Binder mutations against pyroglutamyl-peptidase I, worked through as questions

The target is pyroglutamyl-peptidase I from Culicidae, the mosquito family.

Target sequence: MPEKIIIVTGFGPFAGHEERNASWEAVKLLPDVFHFRKDAYQLRKYQVPVIYEEVNRILPQIWNQNPDLVVHVGVNGTINTINLEHFSYTFGYSKPDFAQHYLPSDKITLNGKHANEKECAMLKTNLNVERLVKELNLETNVACCCSTNVGNYLCGYIYVKSLDVNQDRTLFVHVPEVNEPYTSEQTMTTIYNVIGKCLEQLAAEHKLS

Starting binder sequence: GSDVEEVRRYVSDEELDELRVVLRFMREDGIEEVEIDLGDYTYVLDADGNLYVYDEATGEELARADLEEVRDER

Modelled complex:
């Protein structure tokens, strides 16, 4: 019987978040097993350094596990809601990472089904973000929003790289700072519910075995 | 018009090509506005084709133009 796997990533410390990162503080609290209908999924958690080469190293390790779902989580210190991101850009990665390294080009090299597309400036998730947000806001007191502003830094970079692997099974979630306004446990619970809603969409489209 | 030439001080021909593709995707998906950070600048692009350029550090508007009126000089 093949393993049923969900991958969730959070980011490690970086400038302005040297003590802790709200994304990892929430992700690390997730249970190791996720129950969905009659199935038990392994929920595997990764802390990703804010370093381009670490993203490049970790993503193949994640996707070679053939996960049914990958959720990337990052902190955005300017928001007060849990934001689900529609898409990421294939260009604009011109800032140095936390180790002060630059990418050799600010445009990513596409290797998936879009590899031969001359004019591919963005990749979006095929998950229905509007429906996820609507359903979450009906069922929880933690406010969720749709977003088109993942940014052009490590959050955008990891998201677009995973979308290039699989647009059907990739989502990015931005979370606010710890306790501004949600506790890490409130944020973790919301991420848990996001995972469940994503699996419901995948099941409805016959994308789960 | 002259707004087109002002925007070119902040946006390369390659970046303009990328933004035109973004605009096409926005219109197809019903996305009204996006924000894009490129180097020292923040670009805001709306579905009507208005491109706004801001200084990333100060938030000051530096230029604006209709993206569809900016011509490729290659």
């Amino acid at each position: 019987m093949p393993e049923k796997i969900i991958i969730v990533t959070g980011f490690g410390p970086f400038a302005g978040h040297e003590e802790r990162n709200a994304s990892w503080e929430a992700v690390k609290l997730l249970p190791d097993v996720f129950h969905f209908r009659k199935d038990a999924y392994q929920l595997r958690k990764y802390q990703v350094p804010v370093i381009y080469e670490e993203v490049n190293r970790i993503l193949p390790q994640i996707w070679n596990q053939n996960p049914d779902l990958v959720v990337h989580v990052g902190v955005n210190g300017t928001i007060n809601t849990i934001n689900l991101e529609h898409f990421s850009y294939t260009f604009g990665y011109s800032k140095p990472d936390f180790a002060q390294h630059y990418l050799p080009s600010d445009k990513i090299t596409l290797n998936g089904k879009h590899a031969n597309e001359k004019e591919c400036a963005m990749l979006k998730t095929n998950l229905n973000v509007e429906r996820l947000v609507k359903e979450l806001n009906l069922e929880t007191n933690v406010a969720c929003c749709c977003s088109t502003n993942v940014g052009n830094y490590l959050c955008g970079y990891i998201y677009v790289k995973s979308l290039d692997v699989n647009q059907d099974r990739t989502l990015f979630v931005h979370v606010p700072e710890v306790n501004e306004p949600y506790t890490s446990e409130q944020t973790m619970t919301t991420i848990y519910n996001v995972i469940g809603k994503c699996l419901e969409q995948l099941a409805a489209e016959h994308k789960l075995s | 018009g002259s707004d087109v030439e002002e925007v070119r001080r902040y946006v390369s021909d390659e970046e303009l090509d990328e933004l035109r593709v973004v605009l096409r995707f926005m219109r197809e998906d019903g996305i009204e506005e996006v924000e894009i950070d490129l180097g020292d600048y923040t670009y805001v692009l709306d579905a009507d084709g208005n491109l706004y350029v801001y200084d990333e550090a100060t938030g000051e508007e530096l230029a604006r133009a209709d993206l569809e009126e900016v011509r490729d000089e290659r």

All the structures and all the binding outcomes described here were computed, not measured in a laboratory.

1. Q: The starting design serves as the first reference. Its F25 sits on helix 2 of the binder and packs against the target's M122. The mutation F25E swaps this aromatic ring for a shorter, negatively charged side chain. What happens to the modelled interface?
A: It improves, and F25E is carried forward into the new reference. E25 now lies against the target's C120, A121 and M122, and its side chain hydrogen-bonds to the backbone of A121 and M122. The likely reason is polarity: this stretch of target offers backbone groups that a carboxylate can bond with and a phenyl ring cannot.

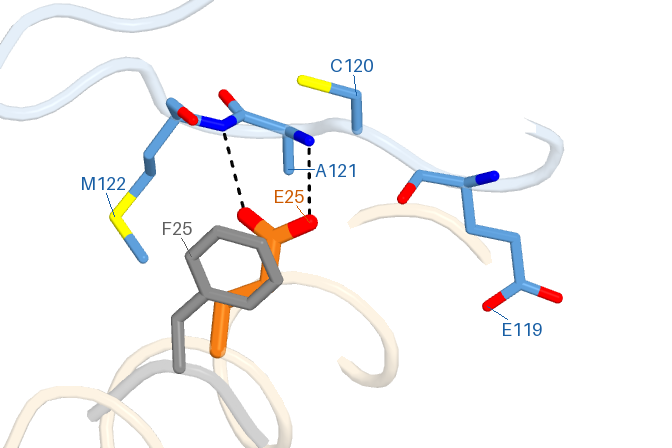
F25E, with the old side chain in gray, the new one in orange and the target's E119, C120, A121 and M122 in blue. Dashes in these pictures mark polar contacts in a single prediction; the discussion ignores those that don't recur across predictions.

2. Q: E56 lies in a loop of the binder, where it forms a salt bridge with the target's K95. The mutation E56L replaces the charge with a greasy side chain of similar length. How does the mutant compare with the reference?
A: Predicted affinity is essentially unchanged, so the reference keeps E56. L56 has no lasting contact with the target. The salt bridge therefore seems to contribute little overall, perhaps because a single charge pair in a loop is easily given up to water.

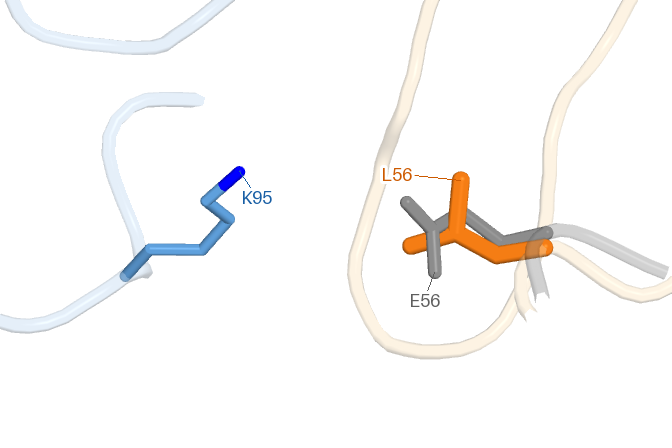
E56L, drawn with K95 of the target.

3. Q: Two mutations on helix 2 are made together, E18F/E25Q. In the reference, E18 packs on the target's F91 and forms a salt bridge with its K107, while E25 contacts C120, A121 and M122 and hydrogen-bonds to the backbone of A121 and M122. Does the pair bind better or worse than the reference?
A: Neither, by prediction: the mutant comes out level, and the reference stands. F18 still packs on F91 and also lies against K107, without the salt bridge. Q25 keeps both hydrogen bonds to the target's backbone but touches only M122 otherwise. Glutamine is polar like glutamate, which may be why those bonds survive, but the pair cannot show what either mutation does alone.

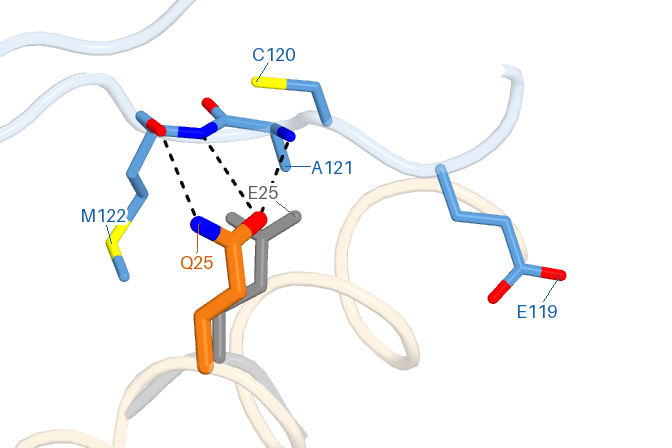
E25Q, one of the two mutations in this mutant, beside E119, C120, A121 and M122 of the target.

4. Q: D37 is on strand 1 of the binder. Its backbone hydrogen-bonds to the target's N152, and the residue also packs against N152. The mutation D37Q removes the charge and lengthens the side chain. Is the mutant a better or poorer predicted binder?
A: It is about as good as the reference, which remains in place. The backbone hydrogen bond to N152 persists, and Q37 adds a hydrogen bond to the target's N149. Elsewhere, E25 loses its contact with C120. Since the backbone does much of the work here, the side chain may have some freedom to vary.

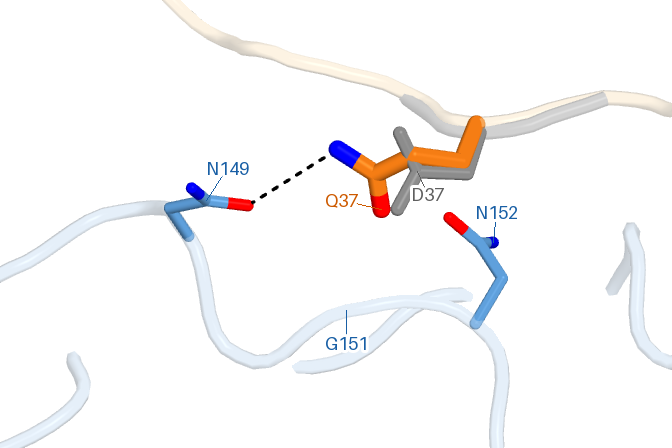
D37Q, with the target's N149, G151 and N152.

5. Q: Back on helix 2, E25 packs on the target's C120, A121 and M122, and its side chain hydrogen-bonds to the backbone of A121 and M122. The mutation E25K reverses the charge at this position. What does that do to predicted affinity?
A: Predicted affinity decreases by a large margin, and E25K is dropped. K25 keeps only its packing on M122; both hydrogen bonds and the contacts with C120 and A121 are gone. A positive side chain appears to be a poor match for the backbone groups that glutamate engages, and glutamine, which kept those bonds in the earlier double mutant, fits the same reading.

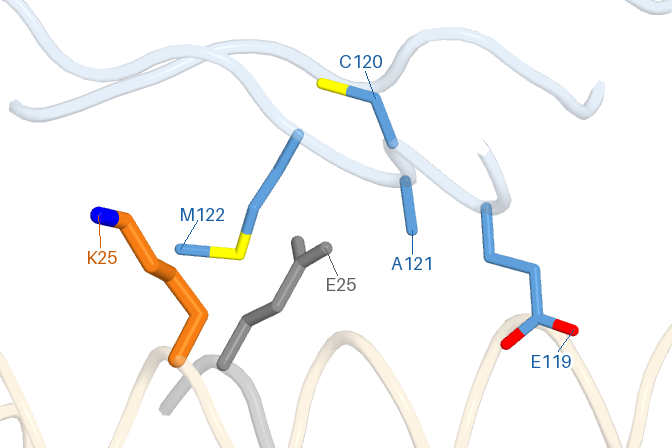
E25K, shown against E119, C120, A121 and M122 of the target.

6. Q: The next mutant combines E35A/E56K. On strand 1, E35 has a backbone hydrogen bond to the target's Y89, and it also hydrogen-bonds to N149 and packs on it. E56, in the loop, pairs with the target's K95. How does the double mutant fare?
A: It is predicted to bind worse, and neither mutation is kept. A35 retains the backbone bond to Y89 and the packing on N149, and gains a backbone-to-backbone hydrogen bond with T148, but the bond to N149 is lost. K56 brings a positive charge close to the positive K95. Lost polarity at one site and like charges at the other could both contribute; the pair does not separate them.

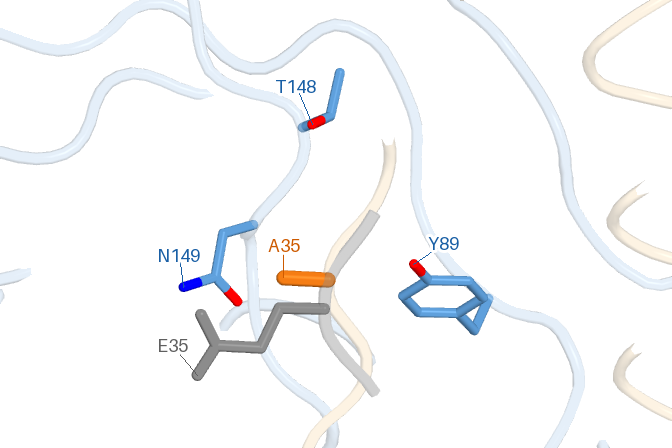
E35A, one of the two mutations in this mutant, with the target's Y89, T148 and N149.

7. Q: E18F was seen earlier only alongside E25Q. Here it is made alone, with E25 left intact. E18 packs on the target's F91 and forms a salt bridge with K107. Does the single mutation match, beat or fall short of the reference?
A: It falls short: the modelled interface deteriorates, and E18 stays. F18 packs on F91 and K107, and the binder's D29 gains a salt bridge with the target's K124, yet E25 loses its contacts with C120 and A121. The loss of a charge partner for K107 might play a part, though the contacts do not settle why the double mutant held level and this one does not.

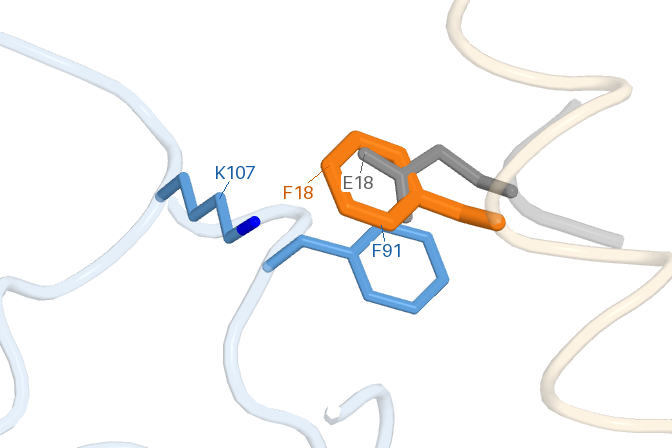
E18F, together with F91 and K107 of the target.

8. Q: L38, on strand 1 of the binder, packs on the target's F91. The mutation L38I keeps the side chain hydrophobic and the same size, changing only where it branches. What should happen to predicted affinity?
A: It holds steady, so the reference keeps L38. I38 packs on F91 and also on the neighbouring G92, while E25 loses its contact with C120. Two hydrophobic side chains of equal size probably serve this patch about equally well.

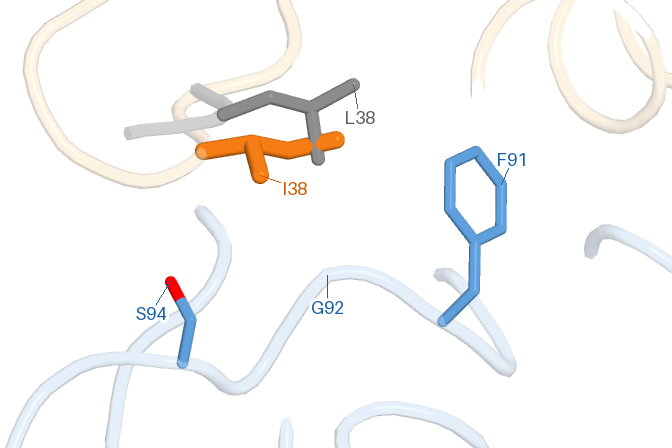
L38I, near the target's F91, G92 and S94.

9. Q: I31 sits in the binder loop between helix 2 and strand 1, packing on the target's F87. The mutation I31F exchanges a branched aliphatic side chain for a larger, aromatic one. Is the mutant a better or poorer predicted binder?
A: It is the better one, and I31F joins F25E in the new reference. F31 reaches H86, K124 and T148 as well as F87, and the binder's V22 regains a contact with Y89. The larger, flat ring probably covers more of this part of the target, and aromatic side chains tend to sit well beside others such as F87 and H86.

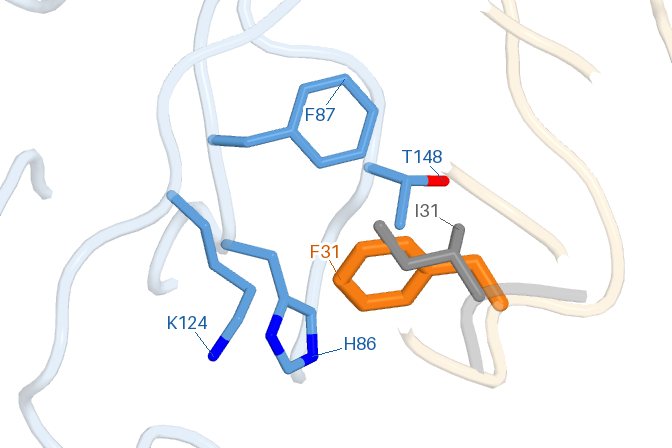
I31F, with H86, F87, K124 and T148 of the target.

10. Q: With F31 now in the reference, packing on the target's H86, F87, K124 and T148, the mutation F31T puts a small, partly polar side chain in the same loop position. What becomes of the interface?
A: It deteriorates severely in the model, and F31 is retained. T31 makes only slight contact with F87 and K124. The binder's E18 packs on K107 and D29 forms a salt bridge with K124, but V22 loses Y89 and D37 loses its packing on N152. Threonine is probably too small to fill the space the ring occupied.

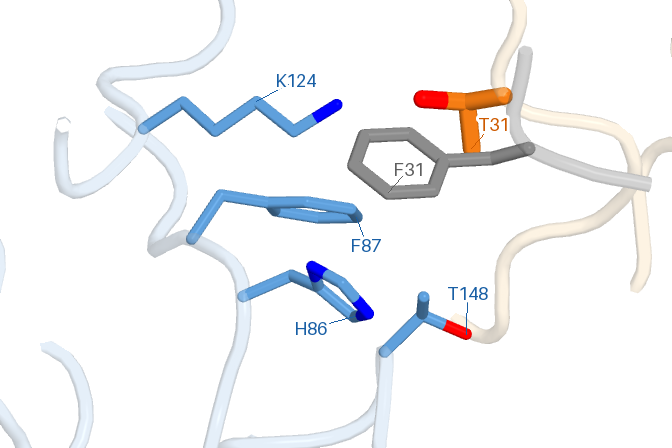
F31T, beside the target's H86, F87, K124 and T148.

11. Q: Two hydrophobic residues are changed at once in V22S/V34N. V22, on helix 2, packs on the target's Y89, F91 and M122; V34, on strand 1, packs on F87. Both become polar. How does the mutant compare with the reference?
A: It is a far poorer predicted binder, and both valines stay. Neither S22 nor N34 settles into a position the model can place with confidence, so their new contacts cannot be described. Polar side chains facing a largely hydrophobic surface are a plausible cause, but the mutant does not show which substitution matters more.

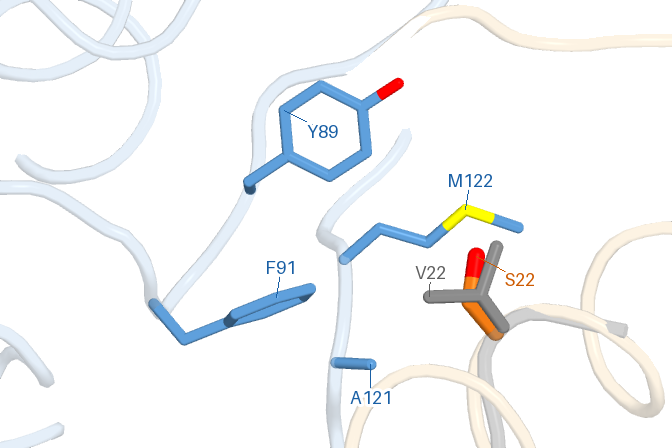
V22S, one of the two mutations in this mutant, with Y89, F91, A121 and M122 of the target.

12. Q: The loop position is revisited with F31L. F31 packs on the target's H86, F87, K124 and T148; leucine is still hydrophobic, but smaller and not aromatic. Does that keep predicted affinity where it was?
A: No, predicted affinity decreases, though less drastically than with threonine, and F31 remains. L31 touches H86 and F87 but no longer K124 or T148. The binder's V34 picks up T148, while D37 loses its packing on N152. Hydrophobicity alone seems insufficient here; the size and flatness of the ring probably matter too.

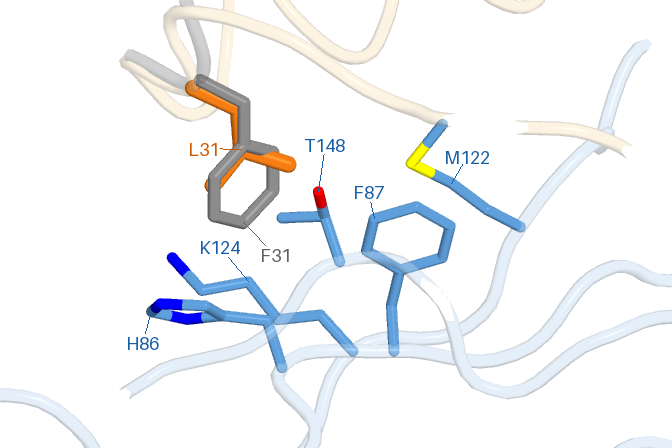
F31L, drawn with the target's H86, F87, M122, K124 and T148.

13. Q: E18 on helix 2 packs on the target's F91 and forms a salt bridge with K107. The mutation E18Q keeps nearly the same shape but removes the charge. Does the mutant gain or lose ground?
A: It does neither, ranking about equal to the reference, which keeps E18. Q18 still packs on F91, and the salt bridge is gone. The charge itself therefore looks dispensable, perhaps because glutamine's polar, similarly sized side chain is an adequate stand-in.

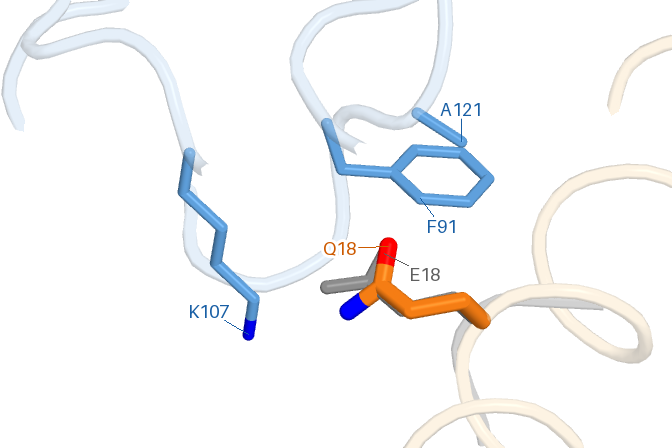
E18Q, with F91, K107 and A121 of the target.

14. Q: Neighbours on strand 1 change together in E35Q/I36L. E35 has a backbone hydrogen bond to the target's Y89, and it hydrogen-bonds to N149 and packs on it; I36 packs on Y89 and F91. Both replacements are close in size to the originals. What is the effect?
A: The mutant is predicted to bind better, and both mutations enter the new reference, alongside F25E and I31F. Q35 and L36 repeat the contacts of the residues they replace. Elsewhere, D29 gains a salt bridge with the target's K124 and D37 loses its packing on N152. These contacts do not clearly explain the gain, and it cannot be assigned to either mutation.

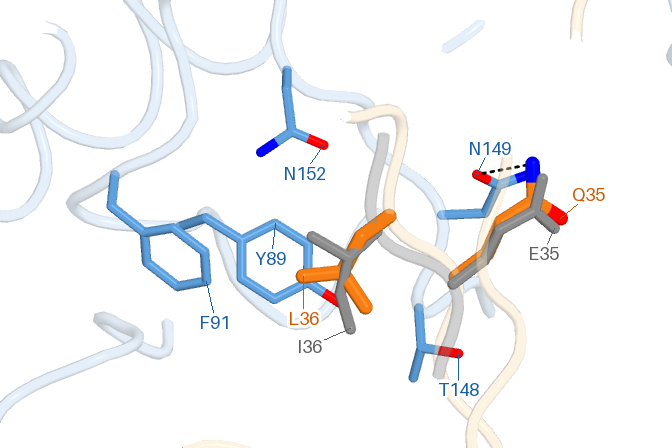
E35Q/I36L, shown with the target's Y89, F91, T148, N149 and N152.

15. Q: M26, on helix 2, only grazes the target's M122. The mutation M26W installs the largest side chain available. Does the extra bulk help or hurt?
A: It hurts badly: the mutant is a far poorer predicted binder, and M26 stays. W26 still only grazes M122, while the adjacent E25 loses C120 and A121. The bulky ring may disturb its surroundings without gaining target surface, although the contacts alone do not account for so large a drop.

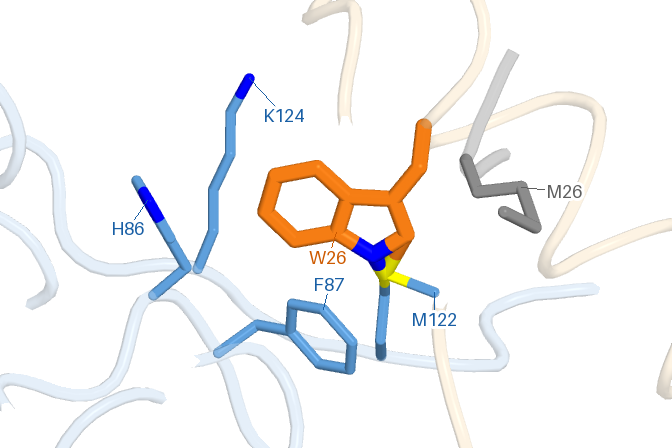
M26W, near H86, F87, M122 and K124 of the target.

16. Q: V21, on helix 2, packs on the target's E119 and A121. The mutation V21L makes this hydrophobic side chain slightly longer. Is the modelled interface altered?
A: Hardly; the mutant ranks on a par with the reference, and V21 is kept. L21 adds C120 to its contacts with E119 and A121, but the binder's R24 loses its salt bridge with E119. The added packing and the lost charge pair may roughly cancel.

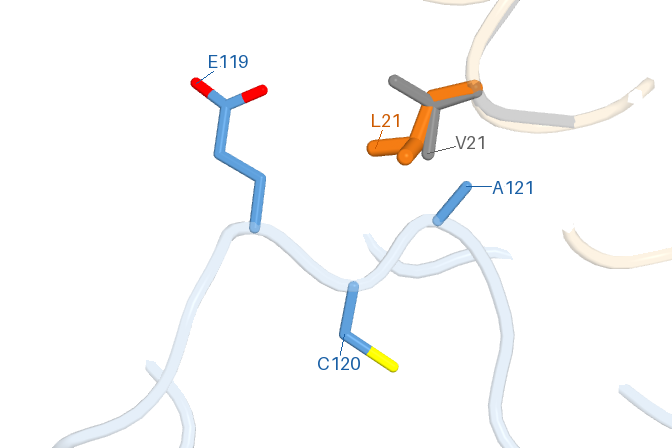
V21L, with the target's E119, C120 and A121.

17. Q: V34, on strand 1, packs on the target's F87. The mutation V34F places a large aromatic ring there. Does it repeat the success of phenylalanine at position 31?
A: It does not: predicted affinity decreases sharply, and V34 is retained. F34 packs on both F87 and Y89, but E25 loses C120 and A121, and Q35 loses its hydrogen bond to N149. The ring is probably too large for this position, so its own added contact comes at the expense of others.

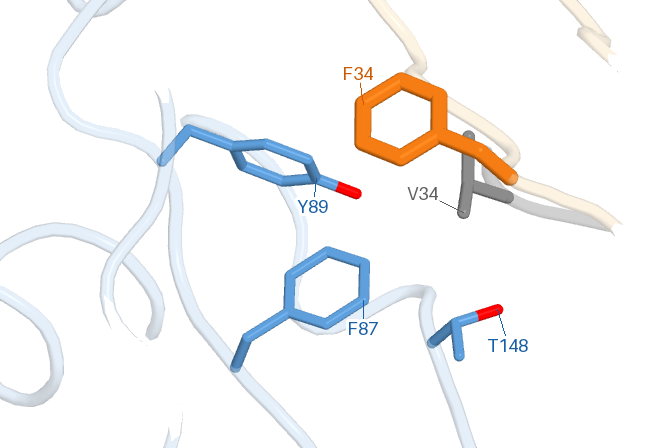
V34F, beside F87, Y89 and T148 of the target.

The best design overall is the mutant that brought in E35Q/I36L. It carries F25E, I31F, E35Q and I36L, and is predicted to bind far better than the starting design.

Final binder sequence: GSDVEEVRRYVSDEELDELRVVLREMREDGFEEVQLDLGDYTYVLDADGNLYVYDEATGEELARADLEEVRDER

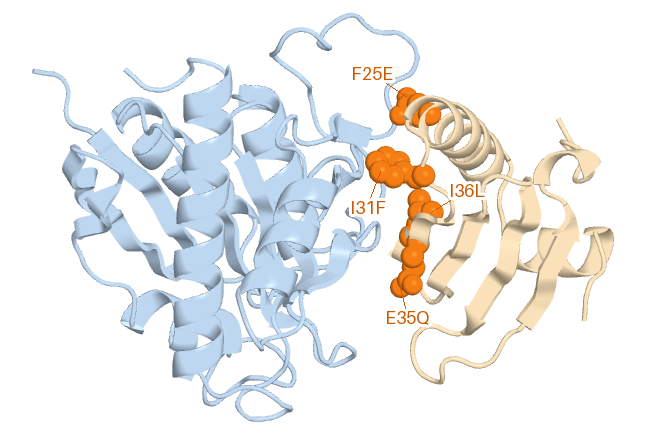
The whole final complex, with the target in pale blue, the binder in pale orange and the side chains that differ from the start as orange spheres.

What this target wants from a binder

The predictions favor a hydrophobic core with polar contacts around it. Position 31 calls for a large aromatic side chain against the target's H86, F87, K124 and T148: phenylalanine outranks isoleucine, leucine and threonine. Valines at 22 and 34 face Y89, F91 and F87. Making both polar is very costly in the model, though the share of each is unknown, and phenylalanine at 34 is also strongly disfavored.

Position 25 wants a side chain that can hydrogen-bond to the backbone of A121 and M122. Glutamate does this; glutamine keeps the bonds, but was tried only with E18F; lysine loses them and should be avoided. On strand 1, glutamine at 35 and leucine at 36 are favored as a pair, while the backbones of E33, Q35 and D37 bond to T148, Y89 and N152.

Other positions are more tolerant. Valine or leucine serves at 21, leucine or isoleucine at 38, and aspartate or glutamine at 37. Position 18 accepts glutamate or glutamine, whereas phenylalanine alone is disfavored. At 56, the salt bridge with K95 appears dispensable, and lysine there is suspect but untested on its own. Tryptophan at 26 is best avoided: the predictions give no reward for bulk that finds no new target surface.